Fitting a minibinder to the sheet of a Serratia NIPSNAP protein

The surface this binder covers is one face of a beta sheet, together with the sheet's edge strand and the loop that follows it. It belongs to a NIPSNAP family protein from Serratia, and it mixes hydrophobic side chains with polar and charged ones. The 85-residue minibinder meets it with two helices and a strand.

Target sequence: MTQVVEILQYRLKAGSGERFHTIMQEHSVPLHNQAGLVVLEYGLSLHASDAYYLMRLFDGVDEMEQVLHHFYHSSAWRAGPRAEIVALIEESHRVVLPYKNGTLPLVD

Starting binder sequence: DDEEEFEVEVYDDDDDDDDEDTERLAQTVKTLFKLYHSGKIPLRQVAIEFFEAMSKLPSSAVKSKTFVLRSSSGEEFVVTFERAK

The predicted pose of the binder on its target:
Amino acid sequence: MTQVVEILQYRLKAGSGERFHTIMQEHSVPLHNQAGLVVLEYGLSLHASDAYYLMRLFDGVDEMEQVLHHFYHSSAWRAGPRAEIVALIEESHRVVLPYKNGTLPLVD
Amino acid sequence: DDEEEFEVEVYDDDDDDDDEDTERLAQTVKTLFKLYHSGKIPLRQVAIEFFEAMSKLPSSAVKSKTFVLRSSSGEEFVVTFERAK
């Protein structure tokens, strides 16, 4: 079974990057961890203003689809950060590719 | 329902589509994946470069694309792209 990494990049409403990051740090990522989802990396993208990225790891495409469906339909997500996260995102790009062992995100 | 869920089935016309933008994207994907797979660039760099390549496409023209890459050892890798508003 080949692990896959999902890479999301959001374009956010102008000036909302700090607020979005706070929501990610305080609400979204903790909910991911509580649900057993693996978040590899997340943060503001320094290469473009109002850009934000999120990388998640899954044990395959089928598992990714099942887990994400369950997570986004959970009451914790819908009653928690969903509404503001959706309101701040203007555009979303998604790439899913095989995860290569030993190529983890940059570590500082 | 247009939340962060992406439960859309992907349909693509690979080699039967002579779209120059799709061919350029495919070459970029191949180059970046080879570097990533060989360990020459980290995942974050792949993410930056993939999104730079996608941003060159008109947002109305691209919904999803699937690329199948085959290694010299015969392994097969699938890269999917989605764009949502």

The binder's third strand pairs with the target's edge, making backbone hydrogen bonds to target S92, R94 and V96. Its second helix lies over target V5, I7, Q9, M55 and V95, and its first helix meets the stretch from target L97 to K100.

All structures and binding effects here come from computational prediction, not laboratory measurement. Each mutant is made from the baseline, the best design so far, and compared with it. Target residues are always marked as such, and all others are the binder's.

Mutant 1. Does H37Y give the target a stronger partner than the starting design? Result: No, an equivalent one is predicted. H37, on the first helix, only grazes target K100. Tyrosine rests against that lysine and makes a backbone hydrogen bond to it, while L43 picks up target L97. The extra contacts bring no clear benefit, so the starting design remains the baseline.

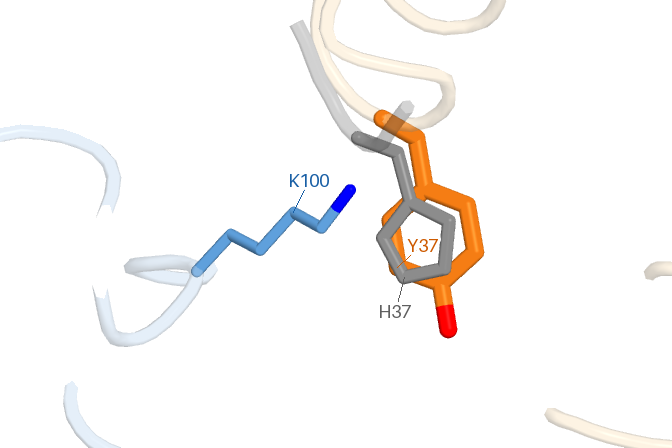
H37Y beside target K100, with the old side chain in gray, the new one in orange and the target in blue. Only one of the repeated predictions is pictured each time, with dashes for its possible hydrogen bonds; some don't hold up in repeat predictions, and the text doesn't count them.

Mutant 2. Does the E3D mutant hold on to the target more tightly? Result: Seemingly not; its predicted grip stays similar. The substitution shortens an acidic side chain in a loop near the binder's N-terminus. Neither version keeps up any contact with the target, which probably explains the indifference. E3 stays.

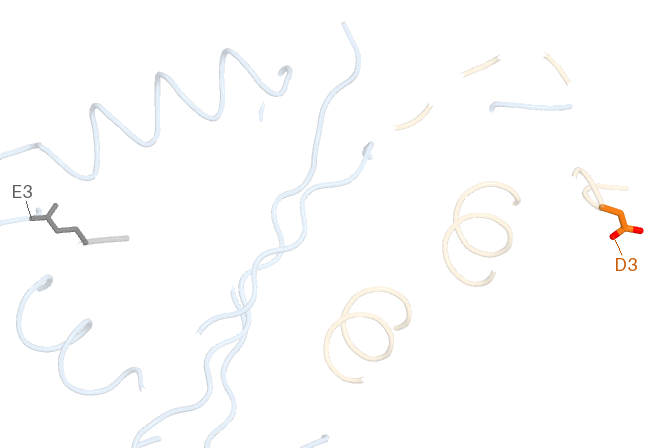
E3D, with the old binder laid onto the new pose and no target residue near enough to draw.

Mutant 3. True or false: F81D boosts the binder's affinity. Result: False; predicted affinity falls sharply. F81 sits on the pairing strand, against target V95. With aspartate there, the binder can no longer be placed reliably on the target. A likely reason is that a hydrophobic ring gives way to a short, charged group that is costly to bury. F81 stays.

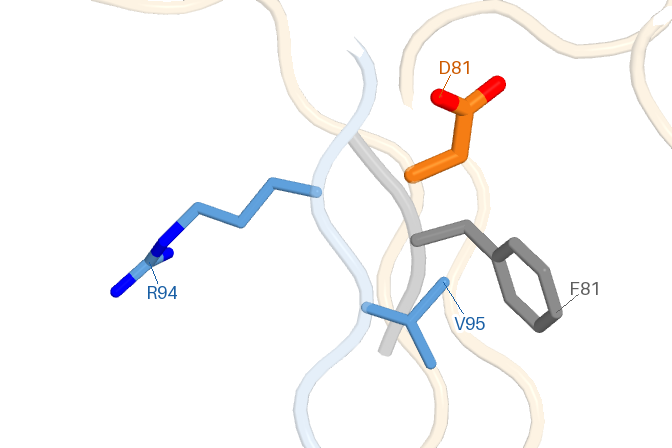
F81D laid onto the earlier design's pose, with target R94 and V95.

Mutant 4. Does M54V bind more tightly or more loosely than the baseline? Result: Much more tightly, in the prediction. On the second helix, both methionine and valine lean on target H93. Elsewhere, L43 gains target L97 and R83 loses its hydrogen bond to target H93. A compact, less flexible side chain may fit better here, but the contacts do not explain so large a gain. M54V joins the baseline.

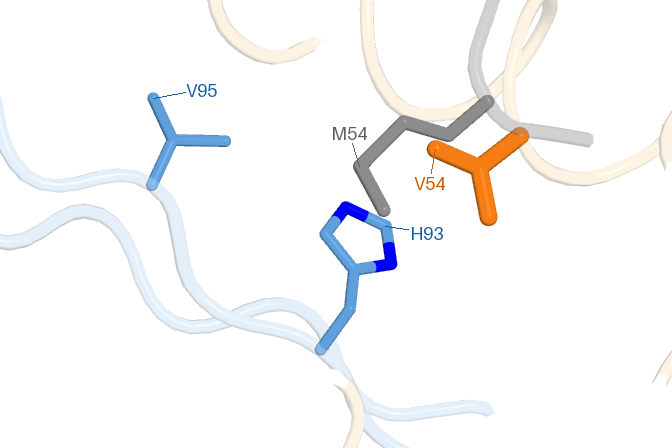
M54V with target H93 and V95.

Mutant 5. Does F50I make a stronger partner for the target? Result: No, a far weaker one is predicted. F50, on the second helix, covers target V95. Isoleucine keeps that contact and adds target Q9, while F81 also meets target V95. On the first helix, Y36 loses target L97 and its hydrogen bond to the target P98 backbone, and H37 trades its hydrogen bond to target K100 for packing. The ring may fill space in a way that a smaller, branched side chain cannot. F50 stays.

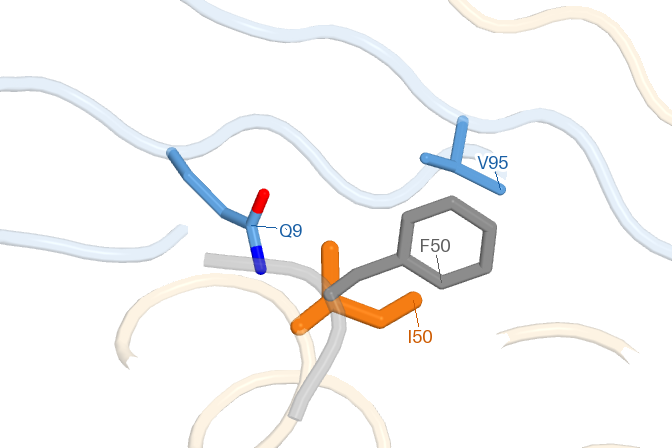
F50I with target Q9 and V95.

Mutant 6. Does the A47I mutant grip the target more firmly? Result: Seemingly not; its modelled grip loosens greatly. A47, on the second helix, nestles against target I7 and makes a backbone hydrogen bond to target Q9. The isoleucine mutant has no dependable bound arrangement. The helix probably lies too close to the sheet here to admit a bulky side chain, so alanine stays.

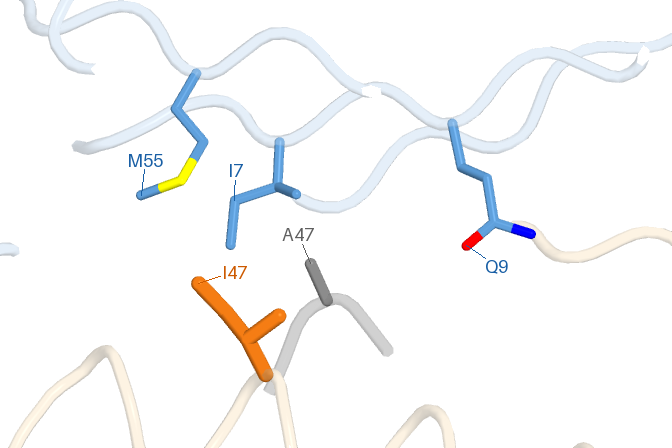
A47I with target I7, Q9 and M55.

Mutant 7. True or false: V62Y raises affinity for the target. Result: False; computed affinity goes down. V62 is a loop residue with no lasting target contact, whereas tyrosine reaches target H93. Meanwhile F81 loses that histidine, F51 shifts from target A51 to target I7, H93 and V95, and A47 loses its bond to target Q9. The new ring may be crowding a site that is already occupied. The substitution is dropped.

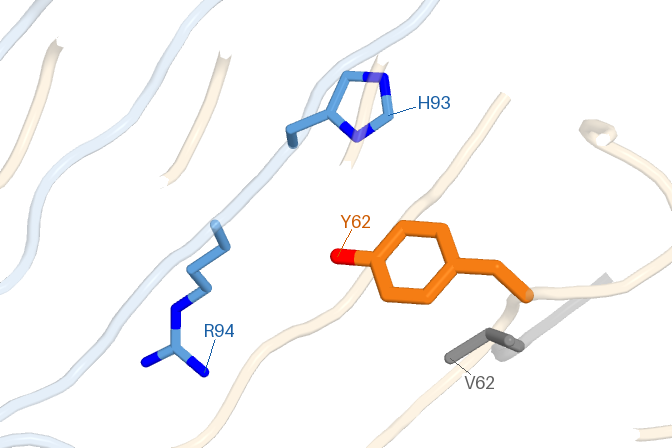
V62Y with target H93 and R94.

Mutant 8. Is binding tighter or looser with H37W + A84P? Result: Tighter than the baseline, as modelled. Tryptophan keeps the backbone hydrogen bond that H37 makes to target K100 in this baseline, and it spreads over target P98, Y99 and K100. Just past the pairing strand, A84 has a backbone bond to target S92, but proline, which lacks an amide hydrogen, only brushes that serine. The broad tryptophan ring is a plausible source of the gain, though neither substitution is tested alone. Both join M54V in the baseline.

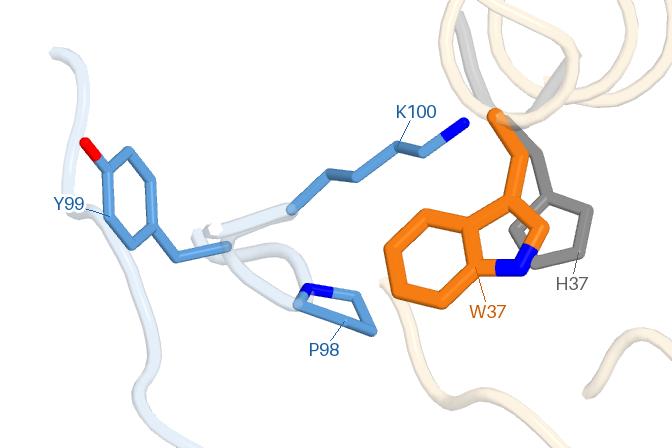
H37W with target P98, Y99 and K100.

Mutant 9. Does P84F offer the target a stronger partner? Result: No, the prediction is for an equivalent one. Where proline scarcely meets target S92, phenylalanine restores the backbone hydrogen bond and lies against target S92 and R94. Contacts at this end of the strand seem to count for little. P84 stays.

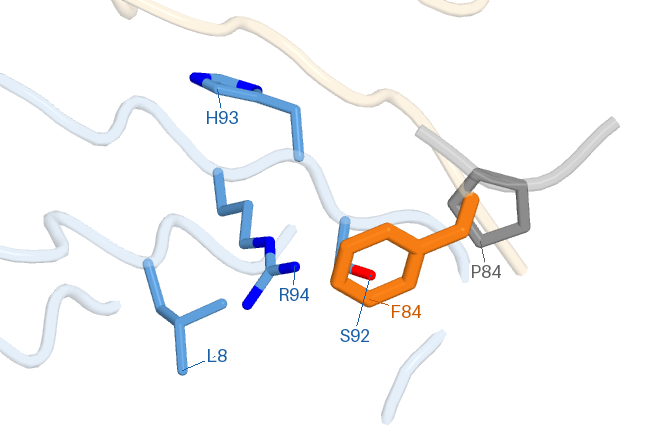
P84F with target L8, S92, H93 and R94.

Mutant 10. Does F50I tighten the hold now that W37 and P84 are in place? Result: Seemingly not; the predicted hold is much looser. Isoleucine again keeps the contact with target V95, and R83 gains a hydrogen bond to target H93. This time the first helix loses no contacts, so those earlier losses cannot explain both results. The size and shape of the ring are the likelier common cause, and F50 stays.

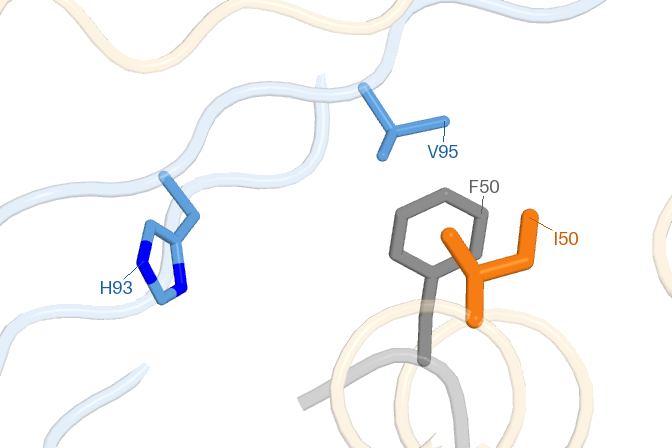
F50I with target H93 and V95.

Mutant 11. True or false: F77M improves affinity. Result: False; expected affinity drops steeply. F77, on the pairing strand, lies against target P98, and so does methionine. F51 gains target H93, while Y36 stops packing against target K100. Aromatic rings stack well on proline, and a flexible methionine may be a poor stand-in for that flat surface. F77 stays.

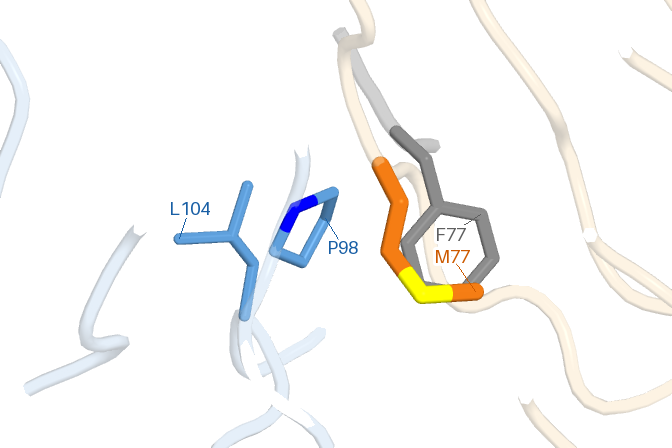
F77M with target P98 and L104.

Mutant 12. Does A47S bind more tightly or more loosely than the baseline? Result: More loosely, according to the prediction. Serine keeps alanine's contacts with target I7 and Q9 and adds a hydrogen bond to the glutamine. F51 moves from target A51 to target H93, which P84 also reaches, and R44 settles against target Y53. Burying a hydroxyl may cost more than the new bond repays. Together with A47I, this suggests a site for something both small and nonpolar, and A47 stays.

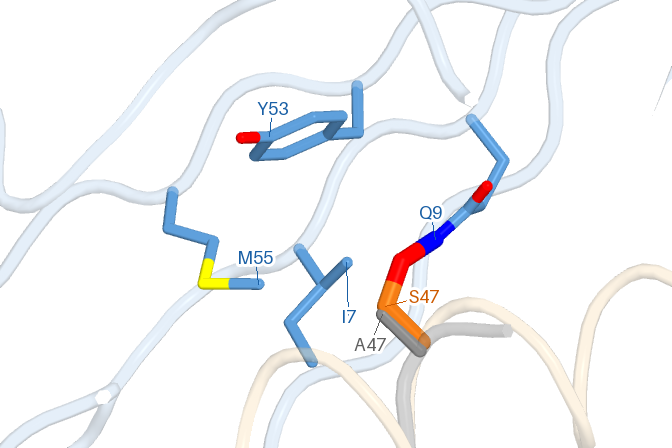
A47S with target I7, Q9, Y53 and M55.

Mutant 13. Is the F51V mutant a stronger partner for the target? Result: No, it is predicted to be much weaker. From the second helix, F51 spans target Q9 and A51, while valine reaches only the glutamine. A47 also loses its backbone bond to target Q9, although L43 gains target Y99. Valine is probably too short to cover this part of the sheet. F51 stays.

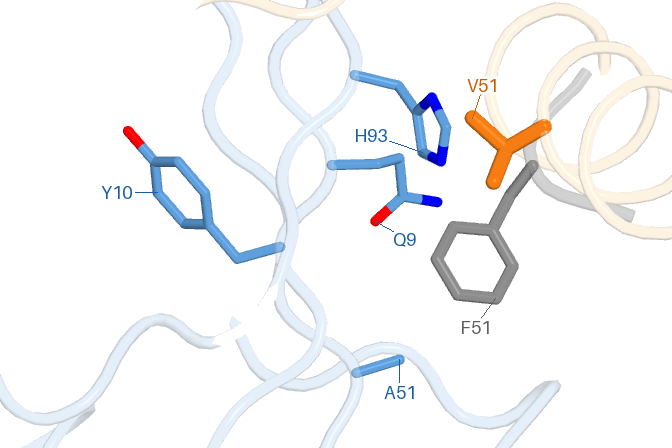
F51V with target Q9, Y10, A51 and H93.

Mutant 14. Does V46F + T80Q hold the target more tightly? Result: Seemingly not; the computed grip is about the same. On the second helix, phenylalanine turns a glancing touch on target L97 into real packing. Glutamine keeps the backbone bond from position 80 to target V96. F51 swaps target A51 for target I7, H93 and V95, A47 loses its bond to target Q9, and V54 loses target H93. Gains and losses may cancel, and neither substitution is kept.

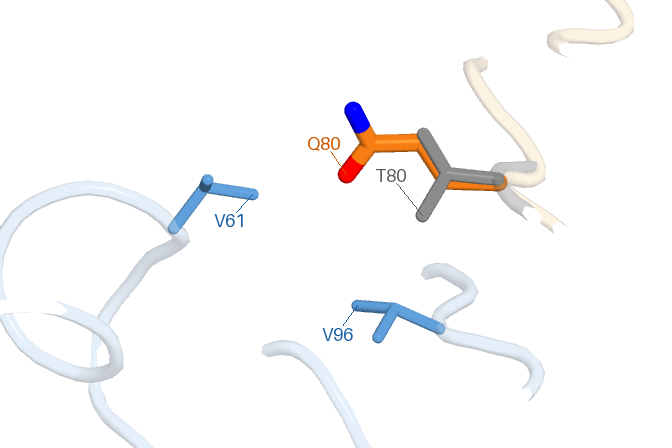
T80Q with target V61 and V96.

Mutant 15. True or false: V79F increases affinity. Result: False; modelled affinity declines. V79, on the pairing strand, touches target L97, and phenylalanine extends to target V95 as well. F51 and F81 also gain that valine, and F51 leaves target A51 for target H93. However, V54 loses the histidine and A47 loses its bond to target Q9. The added bulk may nudge the second helix out of its seat. V79 stays.

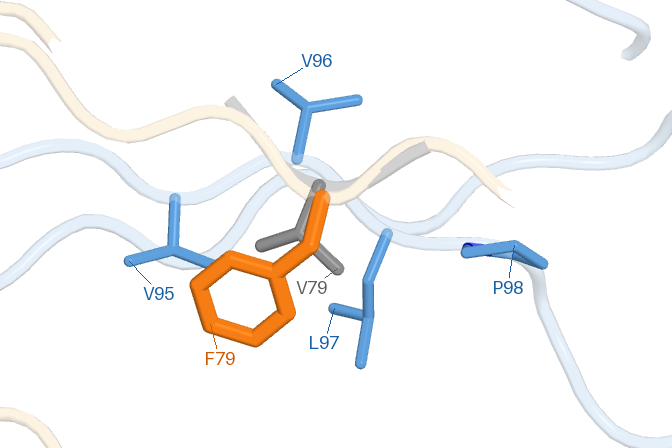
V79F with target V95, V96, L97 and P98.

Mutant 16. Does T80Q + K85Q make binding tighter or looser? Result: Neither; it is predicted to bind about as well. Position 80 holds target V96 through the backbone, which glutamine does just as threonine did. Position 85, the binder's last residue, has no persistent target contact in either form. Neither side chain appears to matter much, and the baseline is unchanged.

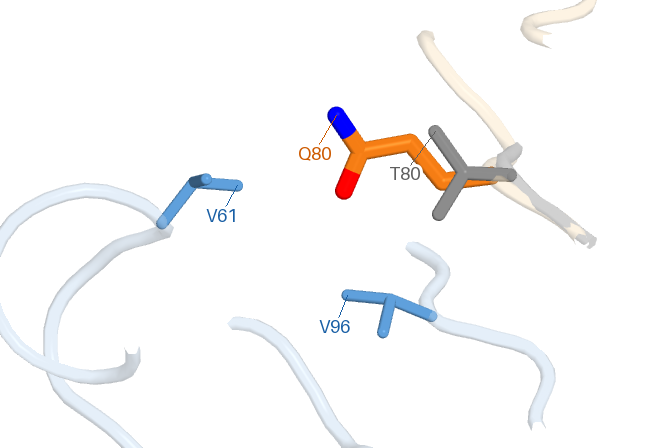
T80Q with target V61 and V96.

Mutant 17. Does W37Q + G39F give the target a stronger partner? Result: No, a far weaker one is expected. In the baseline, W37 covers target P98, Y99 and K100, while G39 sits in the loop between the helices without a stable target contact. The mutant cannot be positioned on the target with confidence. Losing the ring could remove useful packing, and replacing glycine could strain the loop, but the two effects cannot be separated. Neither substitution is kept.

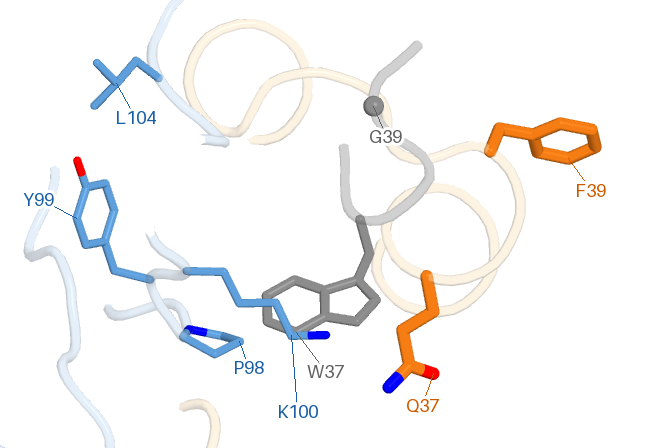
W37Q + G39F with target P98, Y99, K100 and L104.

The best design overall is mutant 8, which carries H37W + M54V + A84P. It is predicted to bind far better than the starting design, and its interface is modelled with confidence.

Final binder sequence: DDEEEFEVEVYDDDDDDDDEDTERLAQTVKTLFKLYWSGKIPLRQVAIEFFEAVSKLPSSAVKSKTFVLRSSSGEEFVVTFERPK

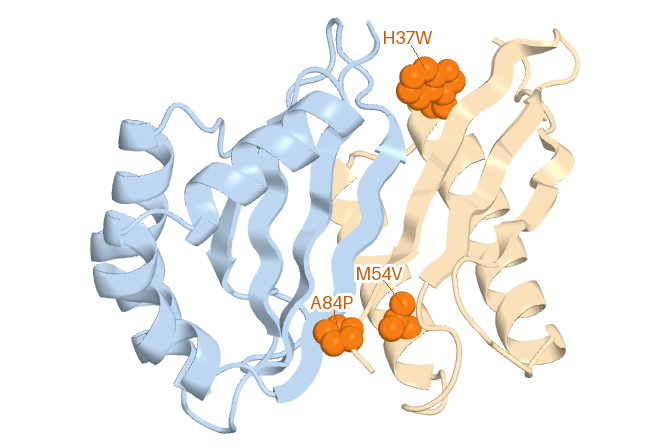
The final complex, with the target in pale blue, the binder in pale orange and the side chains that differ from the start as orange spheres.

What does this target want from a binder? The predictions favor a strand paired to its edge, with T80 and E82 bonded to the backbone of target V96 and R94, and aromatic rings over the neighboring surface. F50 covers target V95, F51 spans target Q9 and A51, F77 lies on target P98, and F81 sits by target H93 or V95. Every replacement tried for those rings is predicted to weaken binding greatly. Y36, L43 and the salt bridges from R44 and E82 also belong to the final interface, though no mutant tests them.

Elsewhere on the second helix, the predictions favor compact nonpolar side chains: alanine at 47 and valine at 54. They also favor tryptophan at 37, over target P98 to K100, in combination with proline at 84, where phenylalanine does about as well. They argue against charge at 81, bulk or polarity at 47, and large rings at 62 or 79. Several mutants add contacts without improving predicted binding, so a new contact has to be weighed against the packing it disturbs.